# Minibinder mutations at the ZapA interface

The target was cell division protein ZapA from Vagococcus.

Target sequence: MTQTKNRYKAKIANKTYTIIGTESKVHMDIVTEIANKQLAEIRDIAPETTLENASILLGINALSDQLKKEEKAMRLEAQMKKMTAEMEELKNKMKRTEELEARLEKYTSLENSAKEALVNGGEQLELTDQELSPQEAQSIMNQQVREKIQQNSHEFK

Starting binder: GSSLSDDEAIGLLMMFLAIANIASKSKLRSPEDRKKFREELLKVIEGVRSGEEKVTFKLGNNEIKFDLKDMVIEFDLDAN

This is the structural model for those sequences.
């Protein structure tokens, strides 16, 4: 099919043009119908308009509309690219925050378990005291606070 | 100025519609691309008004061949 072109006979007003290309018959039927409708609308609005002037006006309008759509598409694509980049950055920050919150909760639970073990007789000290230093616990908390300041994170409270 | 017959007027319309299709595929976004587009468009219009039987519009890898005598439009898109 890529080597084969279709022949389509487009009837515009009372003239027939042969169009050779790769577009489907369904597509060409729609294009032809739109062109004939728009040509008739121009002639309805200005019935003394020659076929020449109506044809030029329709052609110019089609070109103008295409250029305007391309300008709008270009602006929308730039906006979408910017928004996508911002969303990815936010997702990465949220993932890091969730990971740090989970680690903080784990360490808080281990600390509370170590305190309970000390009260109940001091067993299990090698598990909790050896795995988390006060400096490590403080470092995790400090990092979490800094990330909250950078993000409006109501999830902490 | 000159006046166009009905056949020439419909031919011009078909040429504008075909060229609008190429404009869609070429995404005329730079001033240089738009200048080339206008130059090719003007060449096609002048060819019609001067009575040429065959006119070609070329933009990048896309080409349209207009046979105004036989009323044929041939698209060659992404021609190497």
């Amino acid at each position: 099919m890529t080597q084969t072109k279709n022949r389509y006979k487009a009837k515009i007003a009372n003239k027939t043009y042969t169009i050779i290309g790769t577009e489907s018959k369904v597509h060409m039927d729609i294009v032809t119908e739109i062109a004939n409708k728009q040509l008739a609308e121009i002639r309805d609005i200005a019935p003394e308009t020659t076929l020449e002037n109506a044809s030029i006006l329709l052609g110019i309008n089609a070109l103008s509309d295409q250029l305007k759509k391309e300008e709008k598409a270009m602006r929308l694509e730039a906006q979408m690219k910017k928004m996508t980049a911002e969303m990815e950055e936010l997702k990465n920050k949220m993932k890091r925050t969730e990971e740090l919150e989970a680690r903080l909760e784990k360490y808080t639970s281990l600390e509370n378990s170590a305190k309970e073990a000390l009260v109940n007789g001091g067993e299990q000290l090698e598990l909790t005291d050896q795995e988390l230093s006060p400096q490590e616990a403080q470092s995790i908390m400090n990092q979490q606070v800094r990330e909250k300041i950078q993000q409006n994170s109501h999830e902490f409270k | 100025g000159s006046s166009l017959s009905d056949d020439e007027a419909i031919g011009l319309l078909m040429m504008f519609l075909a060229i609008a299709n190429i404009a869609s595929k070429s995404k005329l976004r730079s001033p240089e691309d738009r200048k080339k587009f206008r130059e090719e468009l003007l060449k096609v219009i002048e060819g019609v008004r001067s009575g040429e039987e065959k006119v070609t519009f070329k933009l990048g890898n896309n080409e349209i061949k207009f046979d105004l005598k036989d009323m044929v439009i041939e698209f060659d898109l992404d021609a190497n």

All structures and effects on binding described here are computational predictions, not measurements.

## The first helix and the pairing strand

Candidate A9L+A20Q+D76S was strongly disfavored by the calculation and could not be placed reliably. In the binder's first helix, Ala9 had rested against target Leu51 and Glu52, and Ala20 against target Leu63; binder Asp76 had only grazed target Lys5. Enlarging either alanine may have crowded the interface, although no mutation was tested alone.

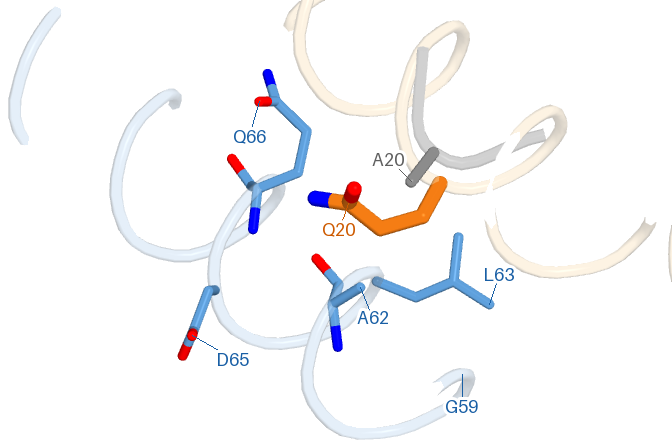
A20Q, overlaid on the earlier pose near target Ala62, Leu63 and Gln66, with the old side chain gray, the new one orange and target residues blue. Dashes in these pictures mark polar contacts in a single prediction; a bond that most other predictions lack is treated as absent in the text.

M71K+F75K was a better predicted binder and became the template. Both positions, in the binder's third strand, kept their backbone hydrogen bonds to target Thr18 and Ile20. Lys71, like methionine, lay against target Tyr17. Lys75 gave up contacts with target Lys5 and Ile19 but formed a salt bridge to target Glu23, which binder Lys25 released. Another bridge, from binder Arg49 to target Glu52, may also have helped.

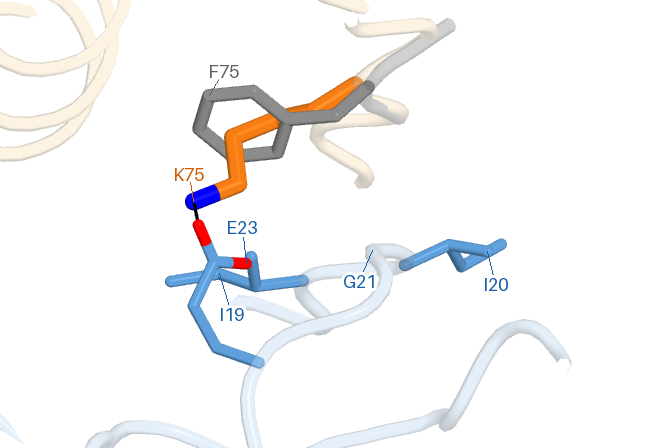
F75K beside target Ile19, Ile20 and Glu23.

The predicted effect of L13I+M14S was strongly negative, leaving no dependable pose. In the first helix, Leu13 had contacted target Ser55 and Leu58, and Met14 had covered target Ala10, Ile12 and Tyr17. Small, polar serine would probably leave that patch uncovered, while isoleucine's branch near the backbone might fit differently from leucine.

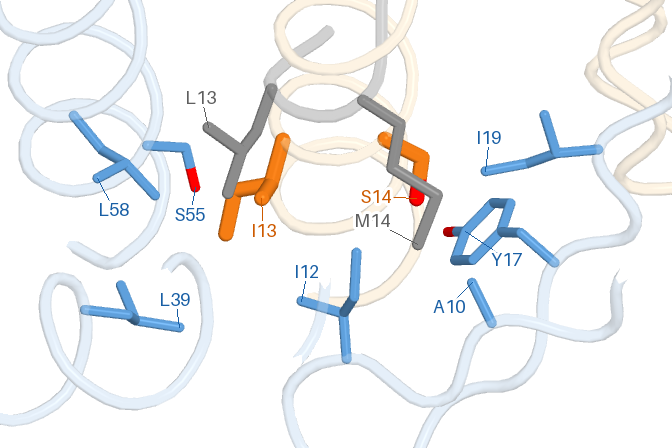
L13I+M14S among target Ala10, Ile12, Tyr17, Ser55 and Leu58.

N21Q+F37Y+F66H was far inferior by the score, and its placement was uncertain. Binder Asn21 had scarcely reached target Glu23, but Phe37 in the second helix had met target Leu63, and Phe66 in the second strand had met target Tyr17. Both phenylalanine replacements added polar atoms to hydrophobic contacts, a plausible liability.

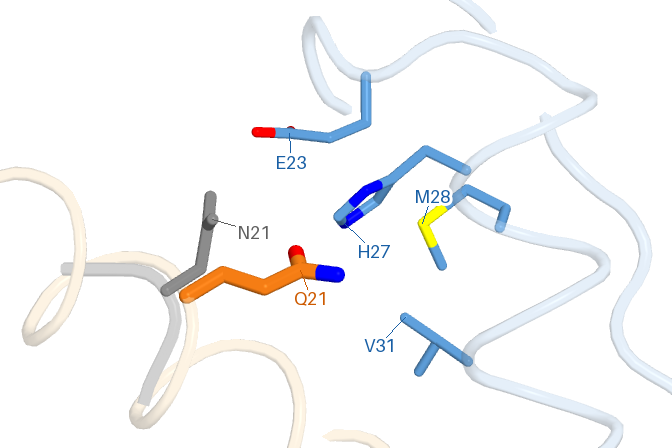
N21Q near target Glu23, His27, Met28 and Val31.

The calculation favored I19M+V72I+A79P, which was carried forward. Binder Met19 remained marginal to target Leu63, Ile72 kept the strand's contact with target Ile20, and Pro79 just reached target Gln3. Binder Leu28 also settled against target Leu67. These modest differences did not clearly explain the gain.

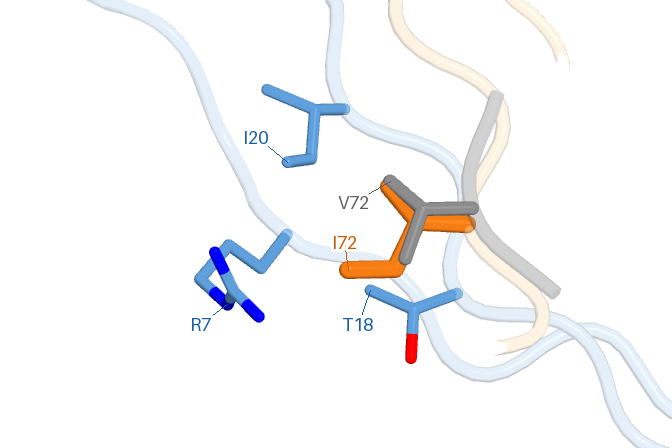
V72I beside target Arg7, Thr18 and Ile20.

L17K+F66W+D76Y was a much poorer predicted binder, without a credible pose. Binder Leu17 had lightly touched target Val31, Ala35 and Ala62, nonpolar surroundings ill suited to a charge. Tryptophan enlarged the binder's ring against target Tyr17, and tyrosine removed the salt bridge that Asp76 now made to target Lys5. Any of these could have contributed.

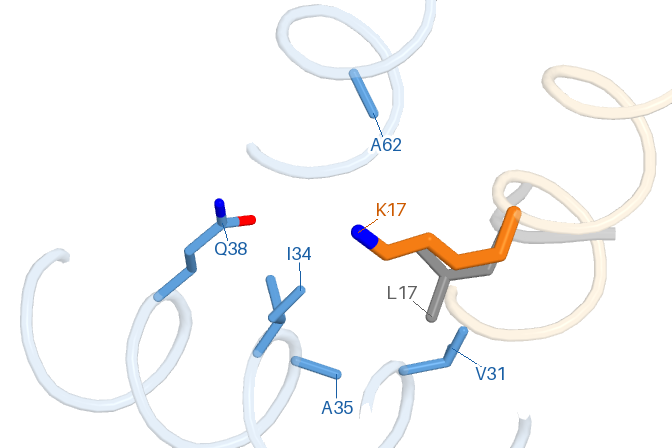
L17K near target Val31, Ala35 and Ala62.

D6Y+A9G+I73M was also heavily disfavored, and no reliable complex emerged. Binder Asp6 and Ala9 had both contacted target Leu51; tyrosine added bulk there, while glycine removed a methyl group and tends to destabilize helices. Binder Ile73 had lain against target Tyr17 while pairing with target Thr18 and Ile20, and flexible methionine may have supported that strand less well.

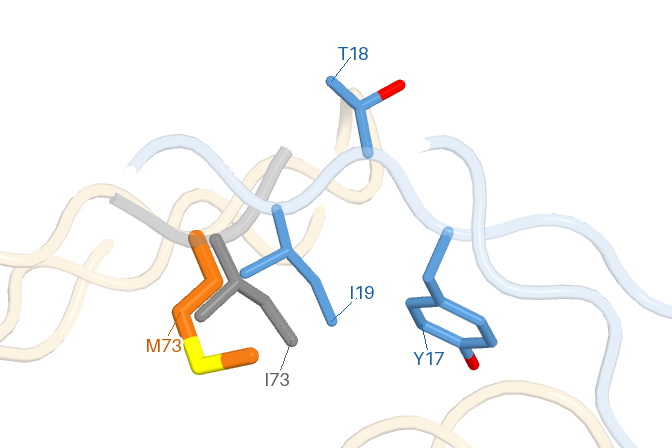
I73M alongside target Tyr17, Thr18 and Ile19.

## Contacts along the target helix and sheet

For I10V+A20V+K75V the predicted effect was positive, making it the next template. Binder Val10 lost target Ala13 but retained target Ile12, Lys15, Tyr17 and Leu51. Val20 sat against target Ala62 and Leu63, which alanine had only brushed in the previous template, suggesting that a little extra volume filled a gap. Val75, a good strand former, kept the backbone bond to target Ile20, and binder Lys25 resumed the salt bridge to target Glu23.

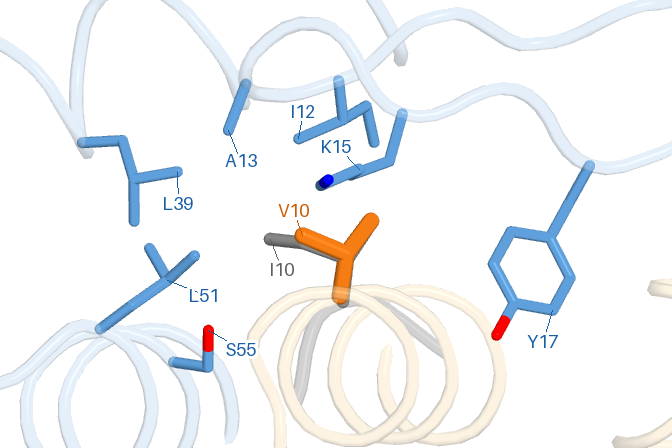
I10V among target Ile12, Ala13, Lys15, Tyr17 and Leu51.

V20W+L28D+V75L was far inferior by the score. Binder Trp20 hydrogen-bonded to target Gln66 but lost the packing against target Ala62 and Leu63; like glutamine earlier, it may have been too large. In the binder's loop, Asp28 abandoned target Leu67. Leu75 gained target Ile19, but the first helix lost contacts with target Ile12, Lys15 and Leu39.

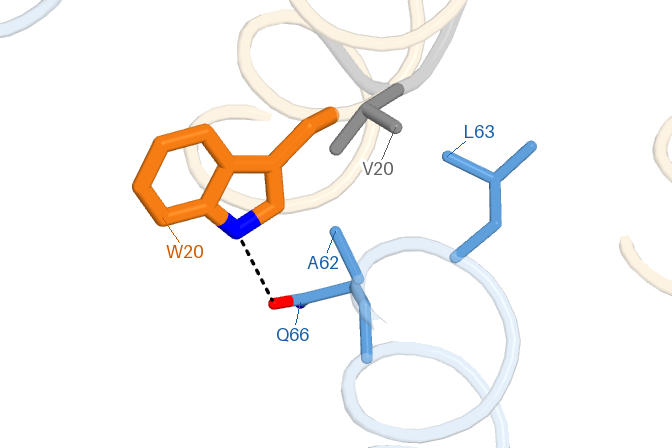
V20W beside target Ala62, Leu63 and Gln66.

R49K+K71S was a poorer predicted binder. Lys49, in the binder's second helix, preserved the salt bridge to target Glu52, and Ser71 preserved contacts with target Tyr17 and Thr18. Binder Met14 shifted from target Ala10 to Ile19, and binder Phe16 lost target Ile56. The contacts offered no clear cause, although serine presents less surface to a tyrosine ring than lysine or methionine.

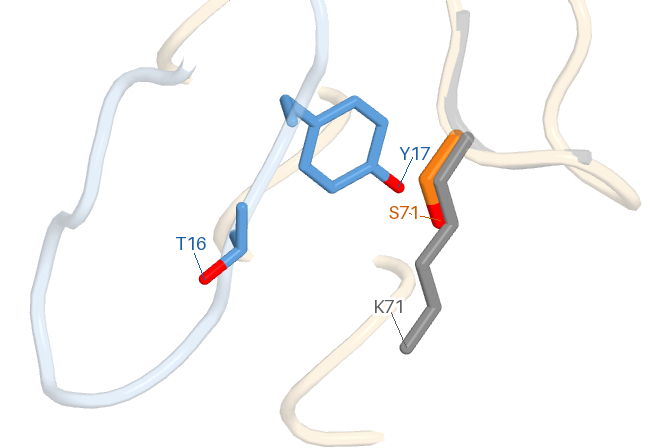
K71S next to target Thr16 and Tyr17.

D7V+L13M had a large negative predicted effect. Binder Val7 kept a backbone hydrogen bond to target Tyr17 and packed against it, but lost aspartate's contact and salt bridge with target Lys15. Met13 retained leucine's partners and added target Ile12. The bridge from binder Lys25 to target Glu23 also disappeared. Lost charge pairing was a plausible cause, though a preference for leucine's shape at binder position 13 could not be excluded.

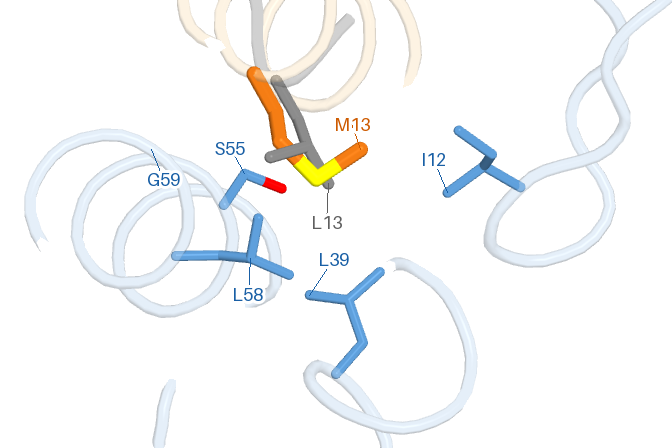
L13M among target Ile12, Leu39, Ser55 and Leu58.

M14L+I73V left the score essentially unchanged, and the template was retained. Binder Leu14 exchanged target Ala10 for Ile19 while still covering target Ile12 and Tyr17. Val73 kept all of isoleucine's contacts. Preserving hydrophobic cover and a beta-branched strand residue apparently sufficed.

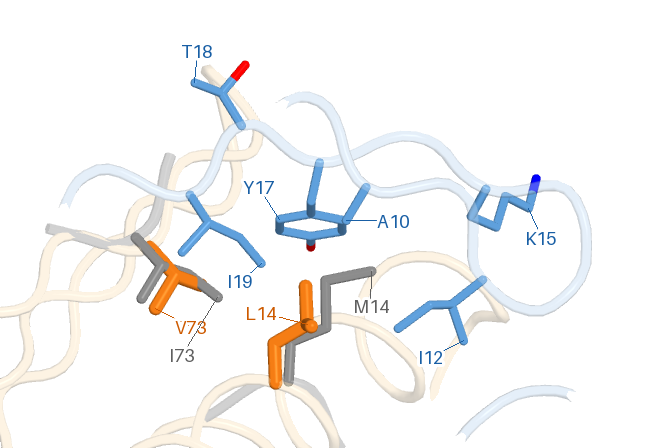
M14L+I73V near target Ala10, Ile12, Tyr17 and Ile19.

F16L+L41V was superior by the score and was adopted as the template. Binder Leu16 stayed over target Gly59, whose lack of a side chain leaves room for a hydrophobic partner, but no longer reached target Ile56. In the binder's second helix, Val41 packed against target Leu63, which leucine had only skimmed, and Arg34 gained a hydrogen bond to the backbone of target Leu67. The smaller pair may have let that helix settle closer, although binder Val10 lost target Tyr17.

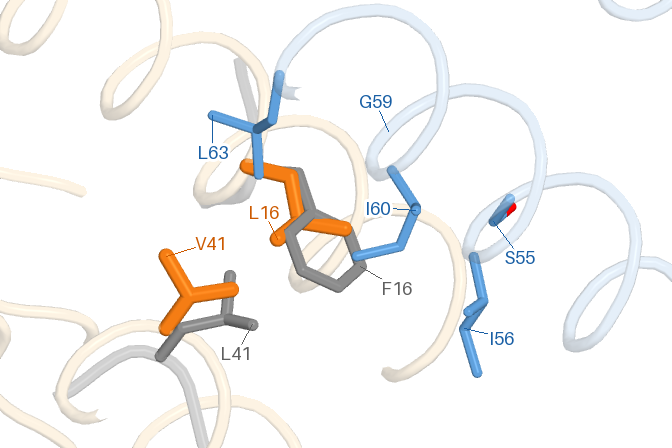
F16L+L41V facing target Ile56, Gly59 and Leu63.

## The region around target Tyr17

The calculation strongly disfavored S3E+A23T+I73N. Binder Glu3 remained peripheral to target Glu52, and Thr23 gained a hydrogen bond to target Gln66. Asn73, however, lost both the packing against target Tyr17 and the backbone bond to target Ile20, while binder Met14 lost target Ala10 and Ile12. Asparagine, polar and a weak strand former, may have loosened this region.

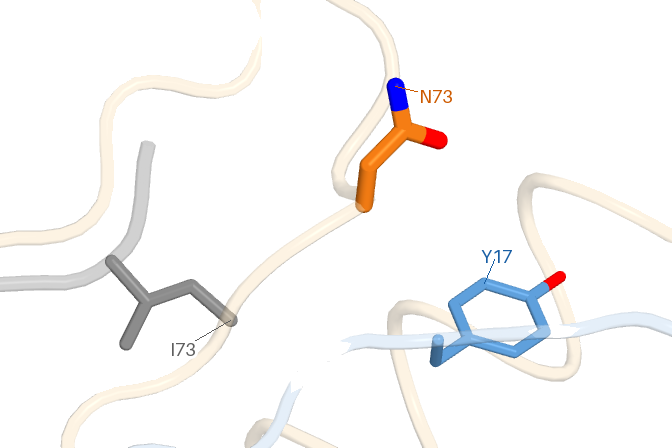
I73N beside target Tyr17, with the earlier binder overlaid on the new pose.

M14L+I73V, applied to the newer template, again had a neutral predicted effect and was not adopted. Binder Leu14 made the same exchange of target Ala10 for Ile19, and Val73 preserved the strand pairing. Binder Val10 regained target Tyr17 and Ser24 reached target Gln66, but the bridge from binder Lys25 to target Glu23 was lost.

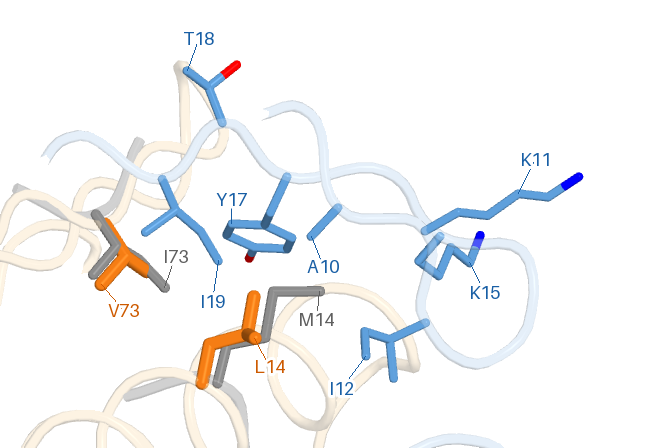
M14L+I73V with target Ala10, Ile12, Tyr17, Thr18 and Ile19.

M14L+S24R+I73V was about level with the template by the score. Binder Leu14 and Val73 behaved as before. Arg24, late in the first helix, lay against target Gln66 but formed no salt bridge with nearby target Glu70. Binder Ser2 and Ser3 gained hydrogen bonds to target Glu52. Comparison with the preceding candidate suggested that arginine added little, and the template stood.

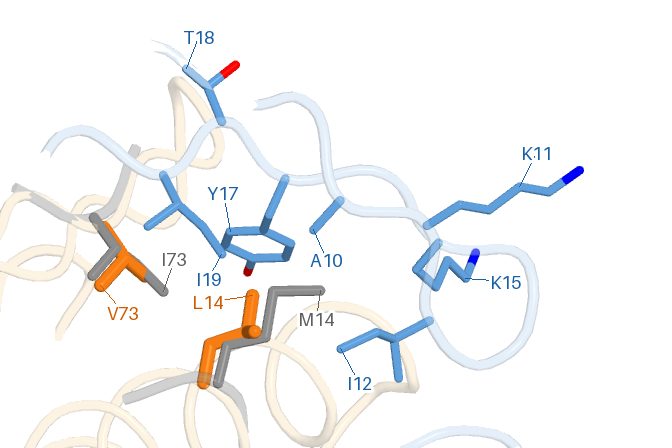
M14L+I73V in the candidate carrying S24R, near target Ile12, Tyr17 and Ile19.

## The overall interface

The best design carried I10V+F16L+I19M+A20V+L41V+M71K+V72I+F75V+A79P. It was a far better predicted binder than the start, with a confidently modelled interface.

Final binder: GSSLSDDEAVGLLMMLLAMVNIASKSKLRSPEDRKKFREEVLKVIEGVRSGEEKVTFKLGNNEIKFDLKDKIIEVDLDPN

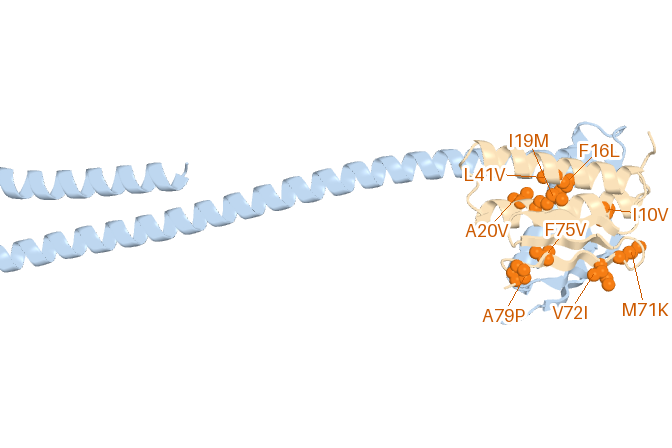
The whole final complex, with the target pale blue, the binder pale orange and side chains differing from the start as orange spheres.

Because mutations came in groups, individual preferences remained inferences. Against the target helix, the predictions favored closely fitted hydrophobic binder residues: Ala9 at target Leu51, Leu13 at target Ser55 and Leu58, Leu16 over target Gly59, Val20, Phe37 and Val41 around target Leu63, and Leu28 at target Leu67.

At the target sheet, they favored backbone pairing with target Thr18 and Ile20, supported by isoleucine or valine at binder position 73. Nonpolar cover for target Ile12 and Tyr17 came from binder Val10, methionine or leucine at position 14, and Phe66. Charge pairs lined the edges: binder Asp7 with target Lys15, Arg29 with target Glu70 and Glu77, Arg49 with target Glu52, and Glu74 and Asp76 with target Lys5.

Candidates were disfavored when they put large side chains at binder positions 9 or 20, introduced polar groups at hydrophobic contacts, or removed binder Asp7. An added hydrogen bond to target Gln66 did not rescue the predicted binding of candidates that lost hydrophobic packing or strand pairing.